Designing a minibinder against a Bacillaceae phosphoadenosine phosphosulfate reductase family protein

The target is a phosphoadenosine phosphosulfate reductase family protein from Bacillaceae, possibly a single domain of it.

Target sequence: MKTIAWFSGGVSSFISIYLLKDQIDEIYFIDVKEQHPDTYRFLRDCEKAIGRKFTIIKNEKTHSAMDTIRKRRYINGPSGAPCTSELKRKVRQRWEQTQDDLLRYVWGYDSEEKHRAERLLQTTPEHEHVFPLIDAMLTKDEVHGLLERLGIKRPLMYELGFRNNNCVGCVKGGMGYWNIIRKHFPERFKEMAALEREIGATCIKGIYLDELEPGRGHIEDEVMGECGILCEIAYGNIVG

Starting binder sequence: MEELKAIDRELEELIRQAKKPDHKAYLKVLRLEARRVMKVVERTGLKTKEIREDVRRHTNTIRQDVIDFVREYQ

The predicted pose of the binder on its target:
Amino acid sequence: MKTIAWFSGGVSSFISIYLLKDQIDEIYFIDVKEQHPDTYRFLRDCEKAIGRKFTIIKNEKTHSAMDTIRKRRYINGPSGAPCTSELKRKVRQRWEQTQDDLLRYVWGYDSEEKHRAERLLQTTPEHEHVFPLIDAMLTKDEVHGLLERLGIKRPLMYELGFRNNNCVGCVKGGMGYWNIIRKHFPERFKEMAALEREIGATCIKGIYLDELEPGRGHIEDEVMGECGILCEIAYGNIVG
Amino acid sequence: MEELKAIDRELEELIRQAKKPDHKAYLKVLRLEARRVMKVVERTGLKTKEIREDVRRHTNTIRQDVIDFVREYQ
Repeated sequence: MKTIAWFSGGVSSFISIYLLKDQIDEIYFIDVKEQHPDTYRFLRDCEKAIGRKFTIIKNEKTHSAMDTIRKRRYINGPSGAPCTSELKRKVRQRWEQTQDDLLRYVWGYDSEEKHRAERLLQTTPEHEHVFPLIDAMLTKDEVHGLLERLGIKRPLMYELGFRNNNCVGCVKGGMGYWNIIRKHFPERFKEMAALEREIGATCIKGIYLDELEPGRGHIEDEVMGECGILCEIAYGNIVG
Repeated sequence: MEELKAIDRELEELIRQAKKPDHKAYLKVLRLEARRVMKVVERTGLKTKEIREDVRRHTNTIRQDVIDFVREYQ
């Protein structure tokens, strides 16, 4: 049995690793071009805090979410976003093909996300899965509080008002998310808006980003999951 | 085992009193550790000297961590 953690770049992901640091065999981070640069500072701080190396891997042919979307000609589909599929899920699946051991995965779902854990257990029964944040009954606020207690500065995206550390300009975001992206990352907003028009698809159902009114949406009311290494359904019973 | 149960009860009260999320989170982690040690005691019955020594070390570490928390945040 080999215990693996897939570090997402997020606070919850690290705290789950921290709680099980002596039980985890290998820690991987999947590199995607559109990650905020401060994610790498956070990764280094996490390595230092637990004395463990995080192995960085990526899709060897491409690691750009924007390029992947452009090539695949869709933004959201029945199996989720093409960037998640090509840059996360398939990278994990190729890695798994080189493994001889039974696998146990460590996940960063907190006590308010039990439904995601239950869904994962049903859809991926070939592996063991552990949920240290749920086991400790930690809420999202408590998870962030523990990081603060460890003296680790959280990724800059959280300080800008985002609720996760997904790629800058994640296609899973709603109106509130994209208006905060427009405020802090206007060039990325423009790039995605242009890509939407190029391919005739939208991040937000029924609305092109260049039609989105500033001030629309409220990010606290939006359901936006962390970008994961498993199938993410934008339009199904997986979406919370 | 009786010491672990006392630690668990103290942590329950400390968690109830804590106002700050980082304090609650830390105390909840300590409680999880205490309960893990309690499960080792139940599963093993403290059959070997090695197990008894490990349980004692972990229990003492948890107790000291609780003492240190209380001293810092009284």

All the structures and binding effects here come from computation, and none from measurement.

Q: What happens when the binder's lysine 24 is changed to asparagine and its tyrosine 73 to glutamate?

A: The candidate ranks worse than the starting design, which remains the incumbent. In the binder's second helix, Lys24 lies against the target's Glu142, while Tyr73, in the third, grazes the target's Arg149. The mutant cannot be placed reliably on the target. Losing a positive charge beside a glutamate is a plausible cause, but either mutation could be responsible.

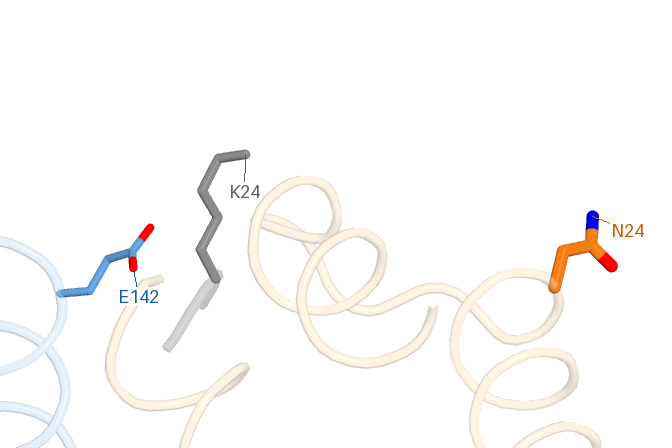
Lysine 24 to asparagine, overlaid on the incumbent's pose near target Glu142, with the old side chain gray, the new one orange and target residues blue. Only one of the repeated predictions is pictured each time, with dashes for its possible hydrogen bonds; some don't hold up in repeat predictions, and the text doesn't count them.

Q: How about tyrosine 26 to glutamine?

A: This is predicted to diminish binding. Tyr26, in the second helix, rests against the target's Arg149, and with glutamine there the model finds no dependable arrangement. An aromatic ring offers arginine a broad, flat surface, which a flexible amide probably cannot replace.

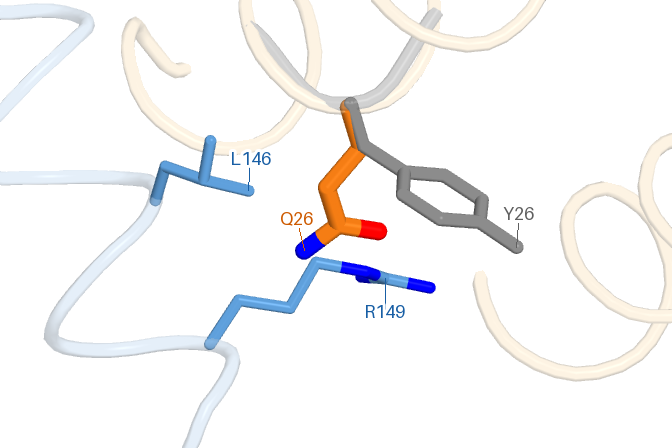
Tyrosine 26 to glutamine, overlaid on the incumbent's pose near target Leu146 and Arg149.

Q: What does aspartate 22 to glutamine do?

A: The candidate is predicted to bind more weakly. Asp22, near the start of the second helix, sits against the target's Gly145, while Gln22 leaves the placement uncertain. Glycine has no side chain and lets a partner come close, so a short residue may fit best. Aspartate may also stabilize the beginning of its own helix.

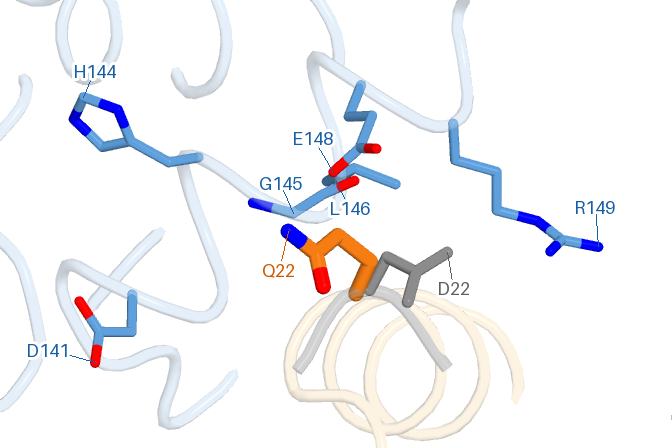
Aspartate 22 to glutamine, overlaid on the incumbent's pose near target Asp141, Gly145 and Arg149.

Q: Suppose we change tyrosine 26 to glycine and phenylalanine 69 to tyrosine?

A: The pair ranks worse. The target's Arg149 is met by the binder's Tyr26 and, faintly, by Phe69 in the third helix. The mutant has no trustworthy pose. Losing the ring at 26 would fit the glutamine result, though the added hydroxyl at 69 could also contribute.

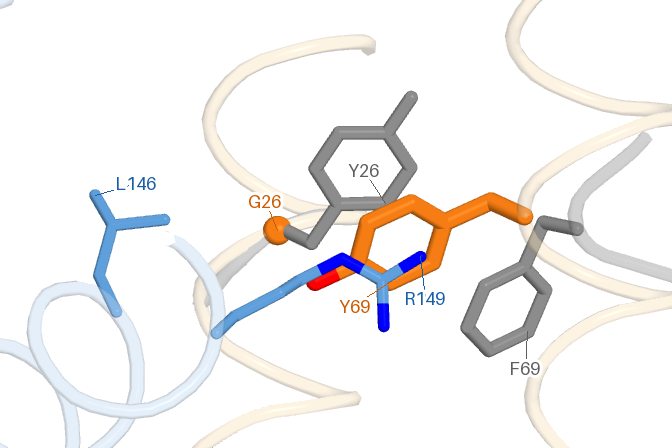
Tyrosine 26 to glycine and phenylalanine 69 to tyrosine, overlaid on the incumbent's pose near target Leu146 and Arg149.

Q: What comes of lysine 24 to arginine with histidine 58 to lysine?

A: This candidate ranks better and becomes the incumbent, carrying both mutations forward. Arg24 keeps lysine's contact with the target's Glu142 and adds a salt bridge, a pairing well suited to arginine's forked, positively charged tip. Position 58, in the third helix, has no lasting contact with the target before or after. The bridge is the likelier explanation, but neither mutation is tested alone.

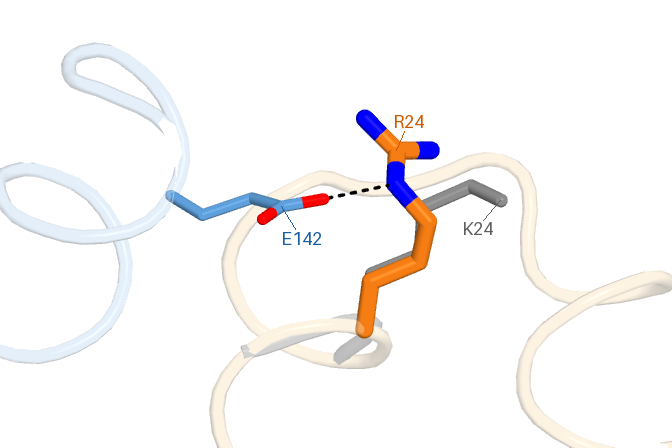
Lysine 24 to arginine, shown with target Glu142.

Q: What if arginine 31 goes to glutamate and tyrosine 73 to threonine?

A: Predicted binding is weaker. Arg31, in the second helix, brushes the target's Met137, as Tyr73 does Arg149, and neither replacement keeps a steady contact. These light touches may add up, or the charge reversal may be unwelcome near the target's acidic residues.

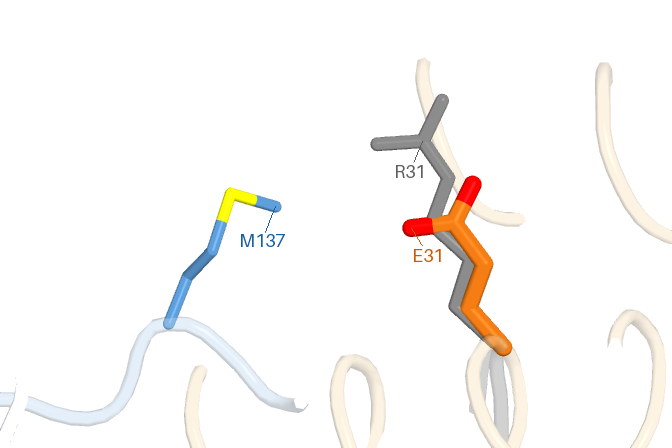
Arginine 31 to glutamate, shown with target Met137.

Q: How does the binder fare with arginine 24 to aspartate and leucine 32 to aspartate?

A: It ranks far worse. In the incumbent, Arg24 pairs with the target's Glu142, and Leu32, further along the same helix, lies against the target's Ala136. No reliable pose remains. Both mutations are chemically suspect: one would set a negative charge beside a glutamate, and the other would put one at a nonpolar contact next to the target's Asp135.

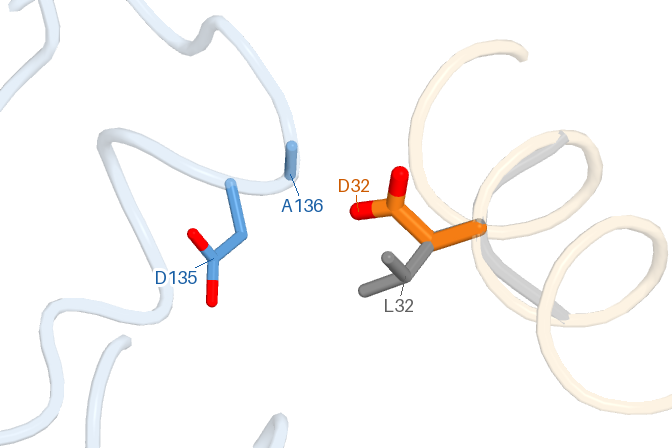
Leucine 32 to aspartate, overlaid on the incumbent's pose near target Asp135 and Ala136.

Q: And alanine 25 to leucine?

A: This single mutation is predicted to diminish binding sharply. Ala25, in the second helix, nestles against the target's Glu142 and Leu146, and with leucine the model cannot settle on a placement. The likely reading is that the two helices approach too closely here to admit a large side chain.

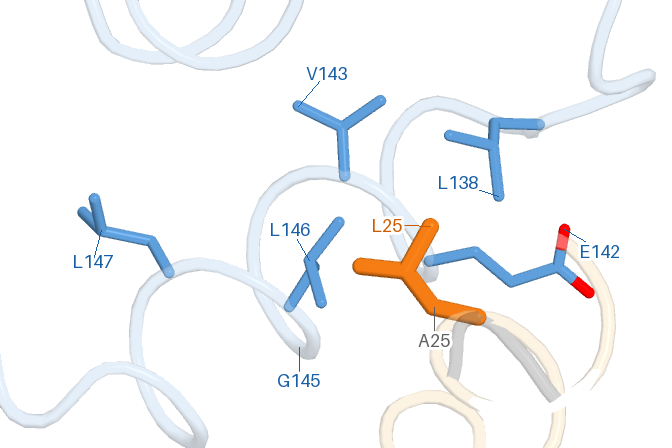
Alanine 25 to leucine, overlaid on the incumbent's pose near target Leu138, Glu142 and Leu146.

Q: What is the effect of alanine 25 to isoleucine together with lysine 28 to tyrosine?

A: The candidate ranks much worse. Lys28, one turn beyond Ala25, normally forms a salt bridge with the target's Glu142, donates a hydrogen bond to the backbone of Met137 and leans on Leu138. The mutant has no convincing pose. Tyrosine cannot supply the charge, and isoleucine probably crowds position 25, so either could account for the loss.

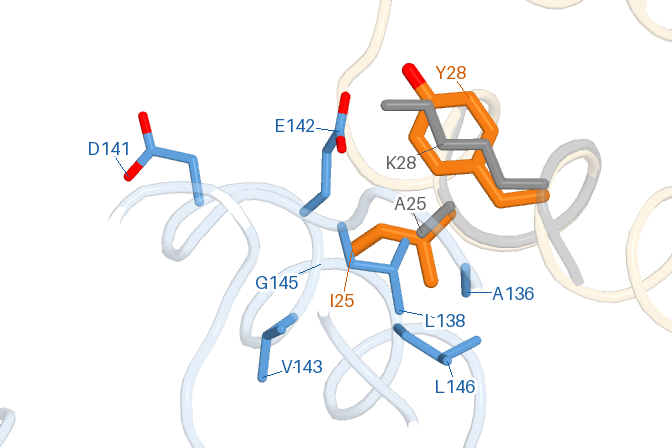
Lysine 28 to tyrosine and alanine 25 to isoleucine, overlaid on the incumbent's pose near target Leu138, Glu142 and Leu146.

Q: Where do leucine 32 to tryptophan and glutamine 74 to leucine take us?

A: The candidate is predicted to bind more tightly, and both mutations pass into the new incumbent. Where Leu32 meets only the target's Ala136, Trp32 spreads across Leu19, Leu20, Asp135 and Ala136. The binder's Val29 also gains a contact with the target's Leu146. Position 74, at the binder's tail, stays out of steady contact with either side chain. The large indole ring plausibly covers nonpolar surface beyond leucine's reach, although this pair alone cannot assign the credit.

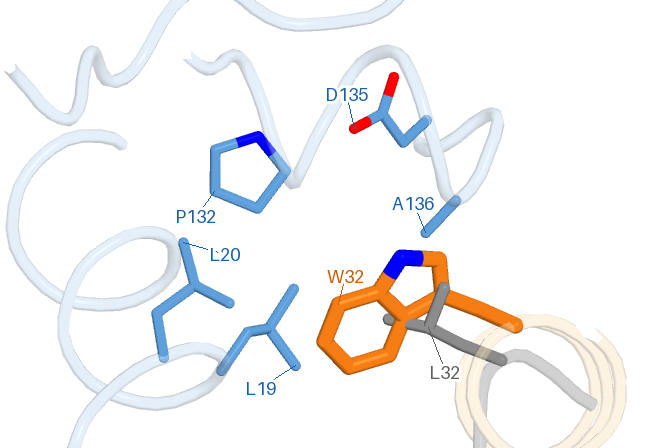
Leucine 32 to tryptophan, shown with target Leu19, Leu20, Asp135 and Ala136.

Q: What follows from aspartate 22 to proline and alanine 25 to valine?

A: The ranking is far worse. The binder is modelled in a different pose, giving up the contacts of Asp22 with the target's Gly145 and of Ala25 with Glu142 and Leu146. Instead, Pro22 meets the target's Glu96, Gln99, Asp100 and Asp101, and Val25 meets Glu126. These new contacts probably reflect a poor fit at the original site, whether from valine's bulk, proline's rigidity or both.

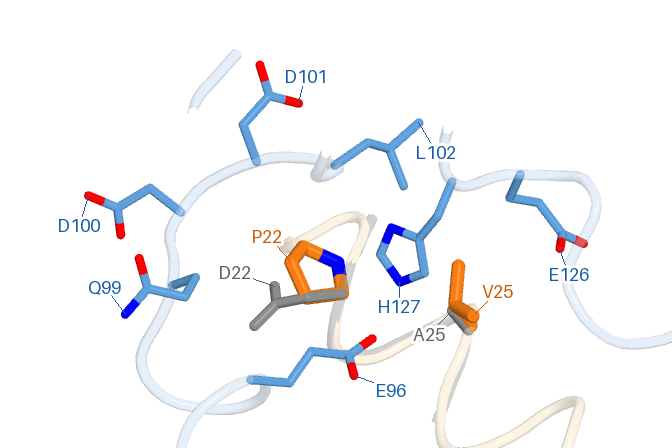
Aspartate 22 to proline and alanine 25 to valine, with the earlier binder overlaid on the candidate's pose near target Glu96, Gln99, Asp100, Asp101 and Glu126.

Q: What about lysine 28 to glutamate with tryptophan 32 to leucine?

A: Much weaker binding is predicted. The model yields no dependable pose. Glu28 would face the target's Glu142 with a like charge and could not donate lysine's hydrogen bond to the Met137 backbone. Leu32 would also cover less surface than tryptophan, so the two effects are confounded.

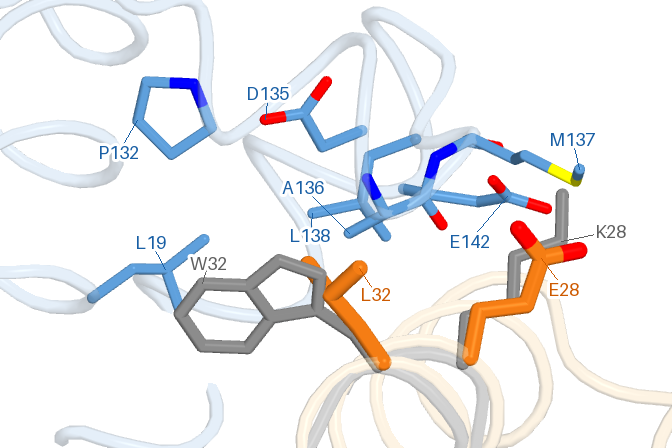
Tryptophan 32 to leucine and lysine 28 to glutamate, overlaid on the incumbent's pose near target Leu19, Ala136, Met137 and Glu142.

Q: What does tryptophan 32 to leucine do by itself?

A: It ranks far worse than the incumbent. Leu32 still touches the target's Asp135 and Ala136 but loses Leu19 and Leu20. Since Leu74 is still present, this isolates the value of tryptophan, which most likely lies in reaching those two leucines.

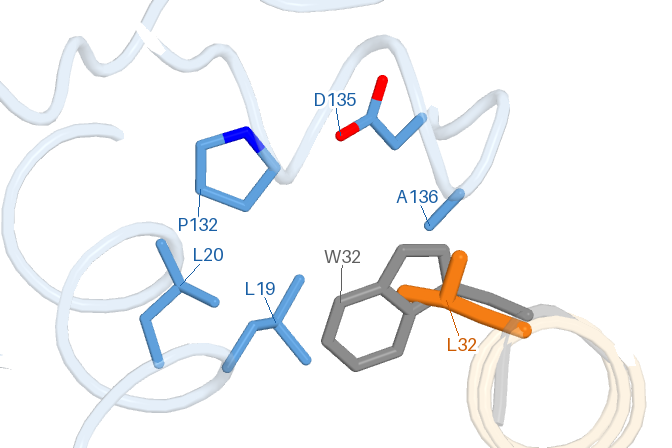
Tryptophan 32 to leucine, shown with target Leu19, Leu20, Asp135 and Ala136.

Q: How do histidine 23 to tyrosine and alanine 25 to leucine perform together?

A: They are predicted to diminish binding greatly. His23, in the second helix, only skims the target's Arg149, whereas Ala25 fits against Glu142 and Leu146. The mutant's placement is unreliable. Leu25 has already caused a large drop alone, so we learn little about tyrosine at 23.

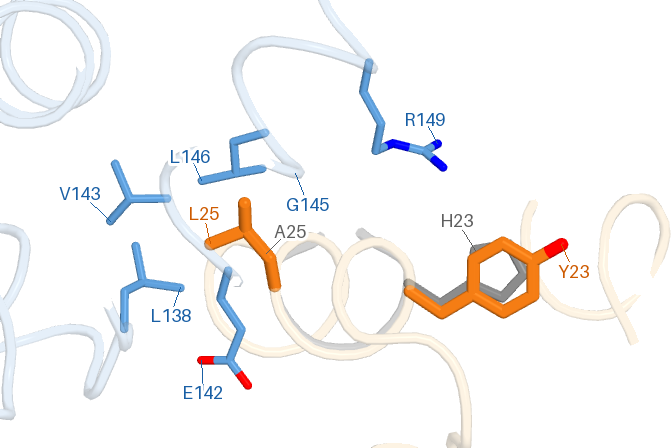
Alanine 25 to leucine and histidine 23 to tyrosine, overlaid on the incumbent's pose near target Glu142, Leu146 and Arg149.

Q: What happens with valine 29 to alanine?

A: This candidate is predicted to bind much more weakly. Val29, in the second helix, contacts both Leu19 and Leu146 of the target, and with alanine no credible pose emerges. Removing two methyl groups probably leaves a gap in the hydrophobic center of the interface.

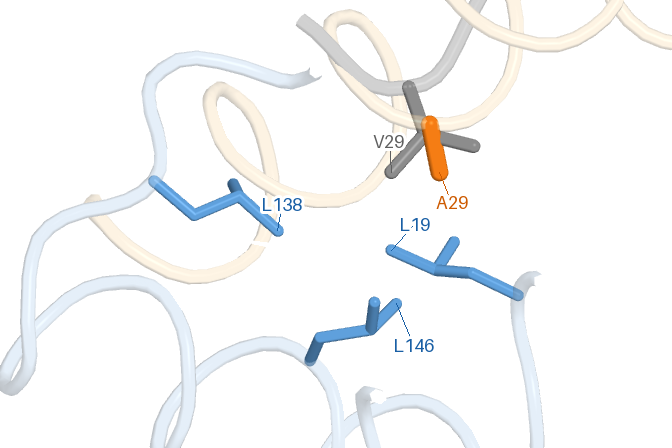
Valine 29 to alanine, shown with target Leu19, Leu138 and Leu146.

Q: Suppose tryptophan 32 to leucine is paired with isoleucine 51 to leucine?

A: The result ranks far worse. Leu32 again keeps the target's Asp135 and Ala136 while giving up Leu19 and Leu20. Position 51, in the third helix, makes no sustained target contact with either residue, and its mutation does not make up for the missing tryptophan.

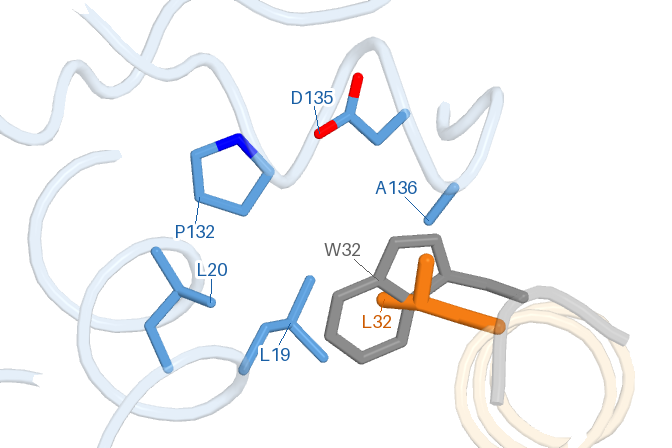
Tryptophan 32 to leucine, shown beside target Leu19, Leu20, Pro132, Asp135 and Ala136.

Q: What does alanine 25 to glycine do?

A: It is predicted to boost binding, and the candidate becomes the incumbent. Ala25 presses against the target's Glu142 and Leu146, while Gly25 only grazes these two and Leu138. Lighter contacts do not by themselves explain a gain, and glycine usually costs a helix some stability. Still, every candidate with a larger residue here ranks far worse, so even alanine's methyl may slightly hinder the helices from seating together.

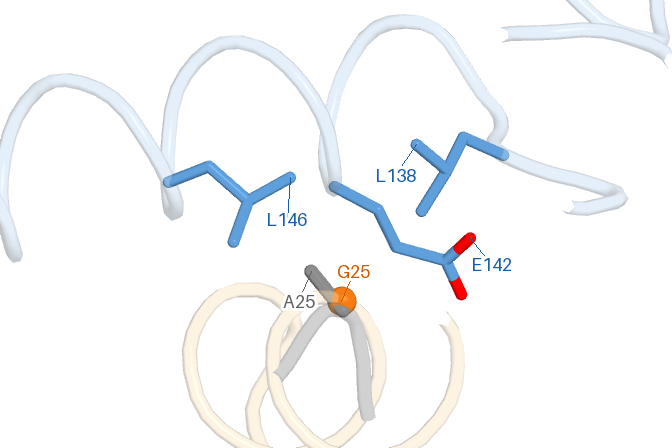
Alanine 25 to glycine, shown with target Leu138, Glu142 and Leu146.

That incumbent is the best design overall. It ranks far better than the start and has a confidently predicted interface. It carries lysine 24 to arginine, alanine 25 to glycine, leucine 32 to tryptophan, histidine 58 to lysine and glutamine 74 to leucine.

Final binder sequence: MEELKAIDRELEELIRQAKKPDHRGYLKVLRWEARRVMKVVERTGLKTKEIREDVRRKTNTIRQDVIDFVREYL

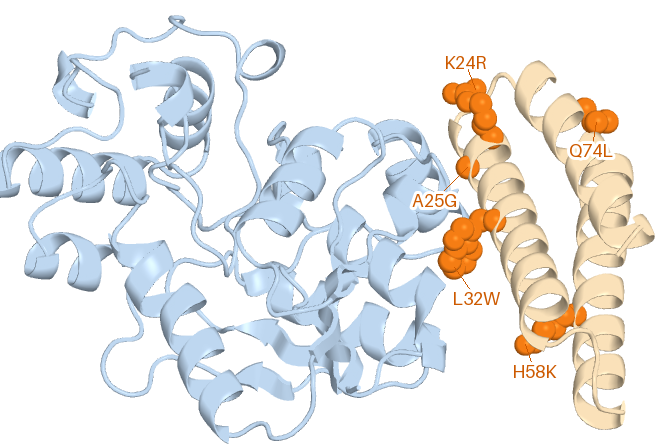
The whole final complex, with the target pale blue, the binder pale orange and the side chains that differ from the start as orange spheres.

The predictions favor a binder whose second helix carries the interface. At one end, Pro21 meets the target's Asp141 and Glu142, and the short Asp22 sits against Gly145. An aromatic Tyr26 covers the target's Arg149. Positive side chains, Arg24 and Lys28, both pair with the target's Glu142, and Lys28 also bonds to the Met137 backbone, although neither position is tested alone.

Side chain size has to follow the target's surface. The predictions prefer glycine at 25, valine over alanine at 29 against the target's Leu19 and Leu146, and a large tryptophan at 32 stretching from Asp135 and Ala136 to Leu19 and Leu20. They give no separate evidence for Lys58 or Leu74. They argue against bulk at 25, glutamine at 22, losing the ring at 26, shrinking 29 or 32, and, less directly, acidic residues at 24, 28 or 32.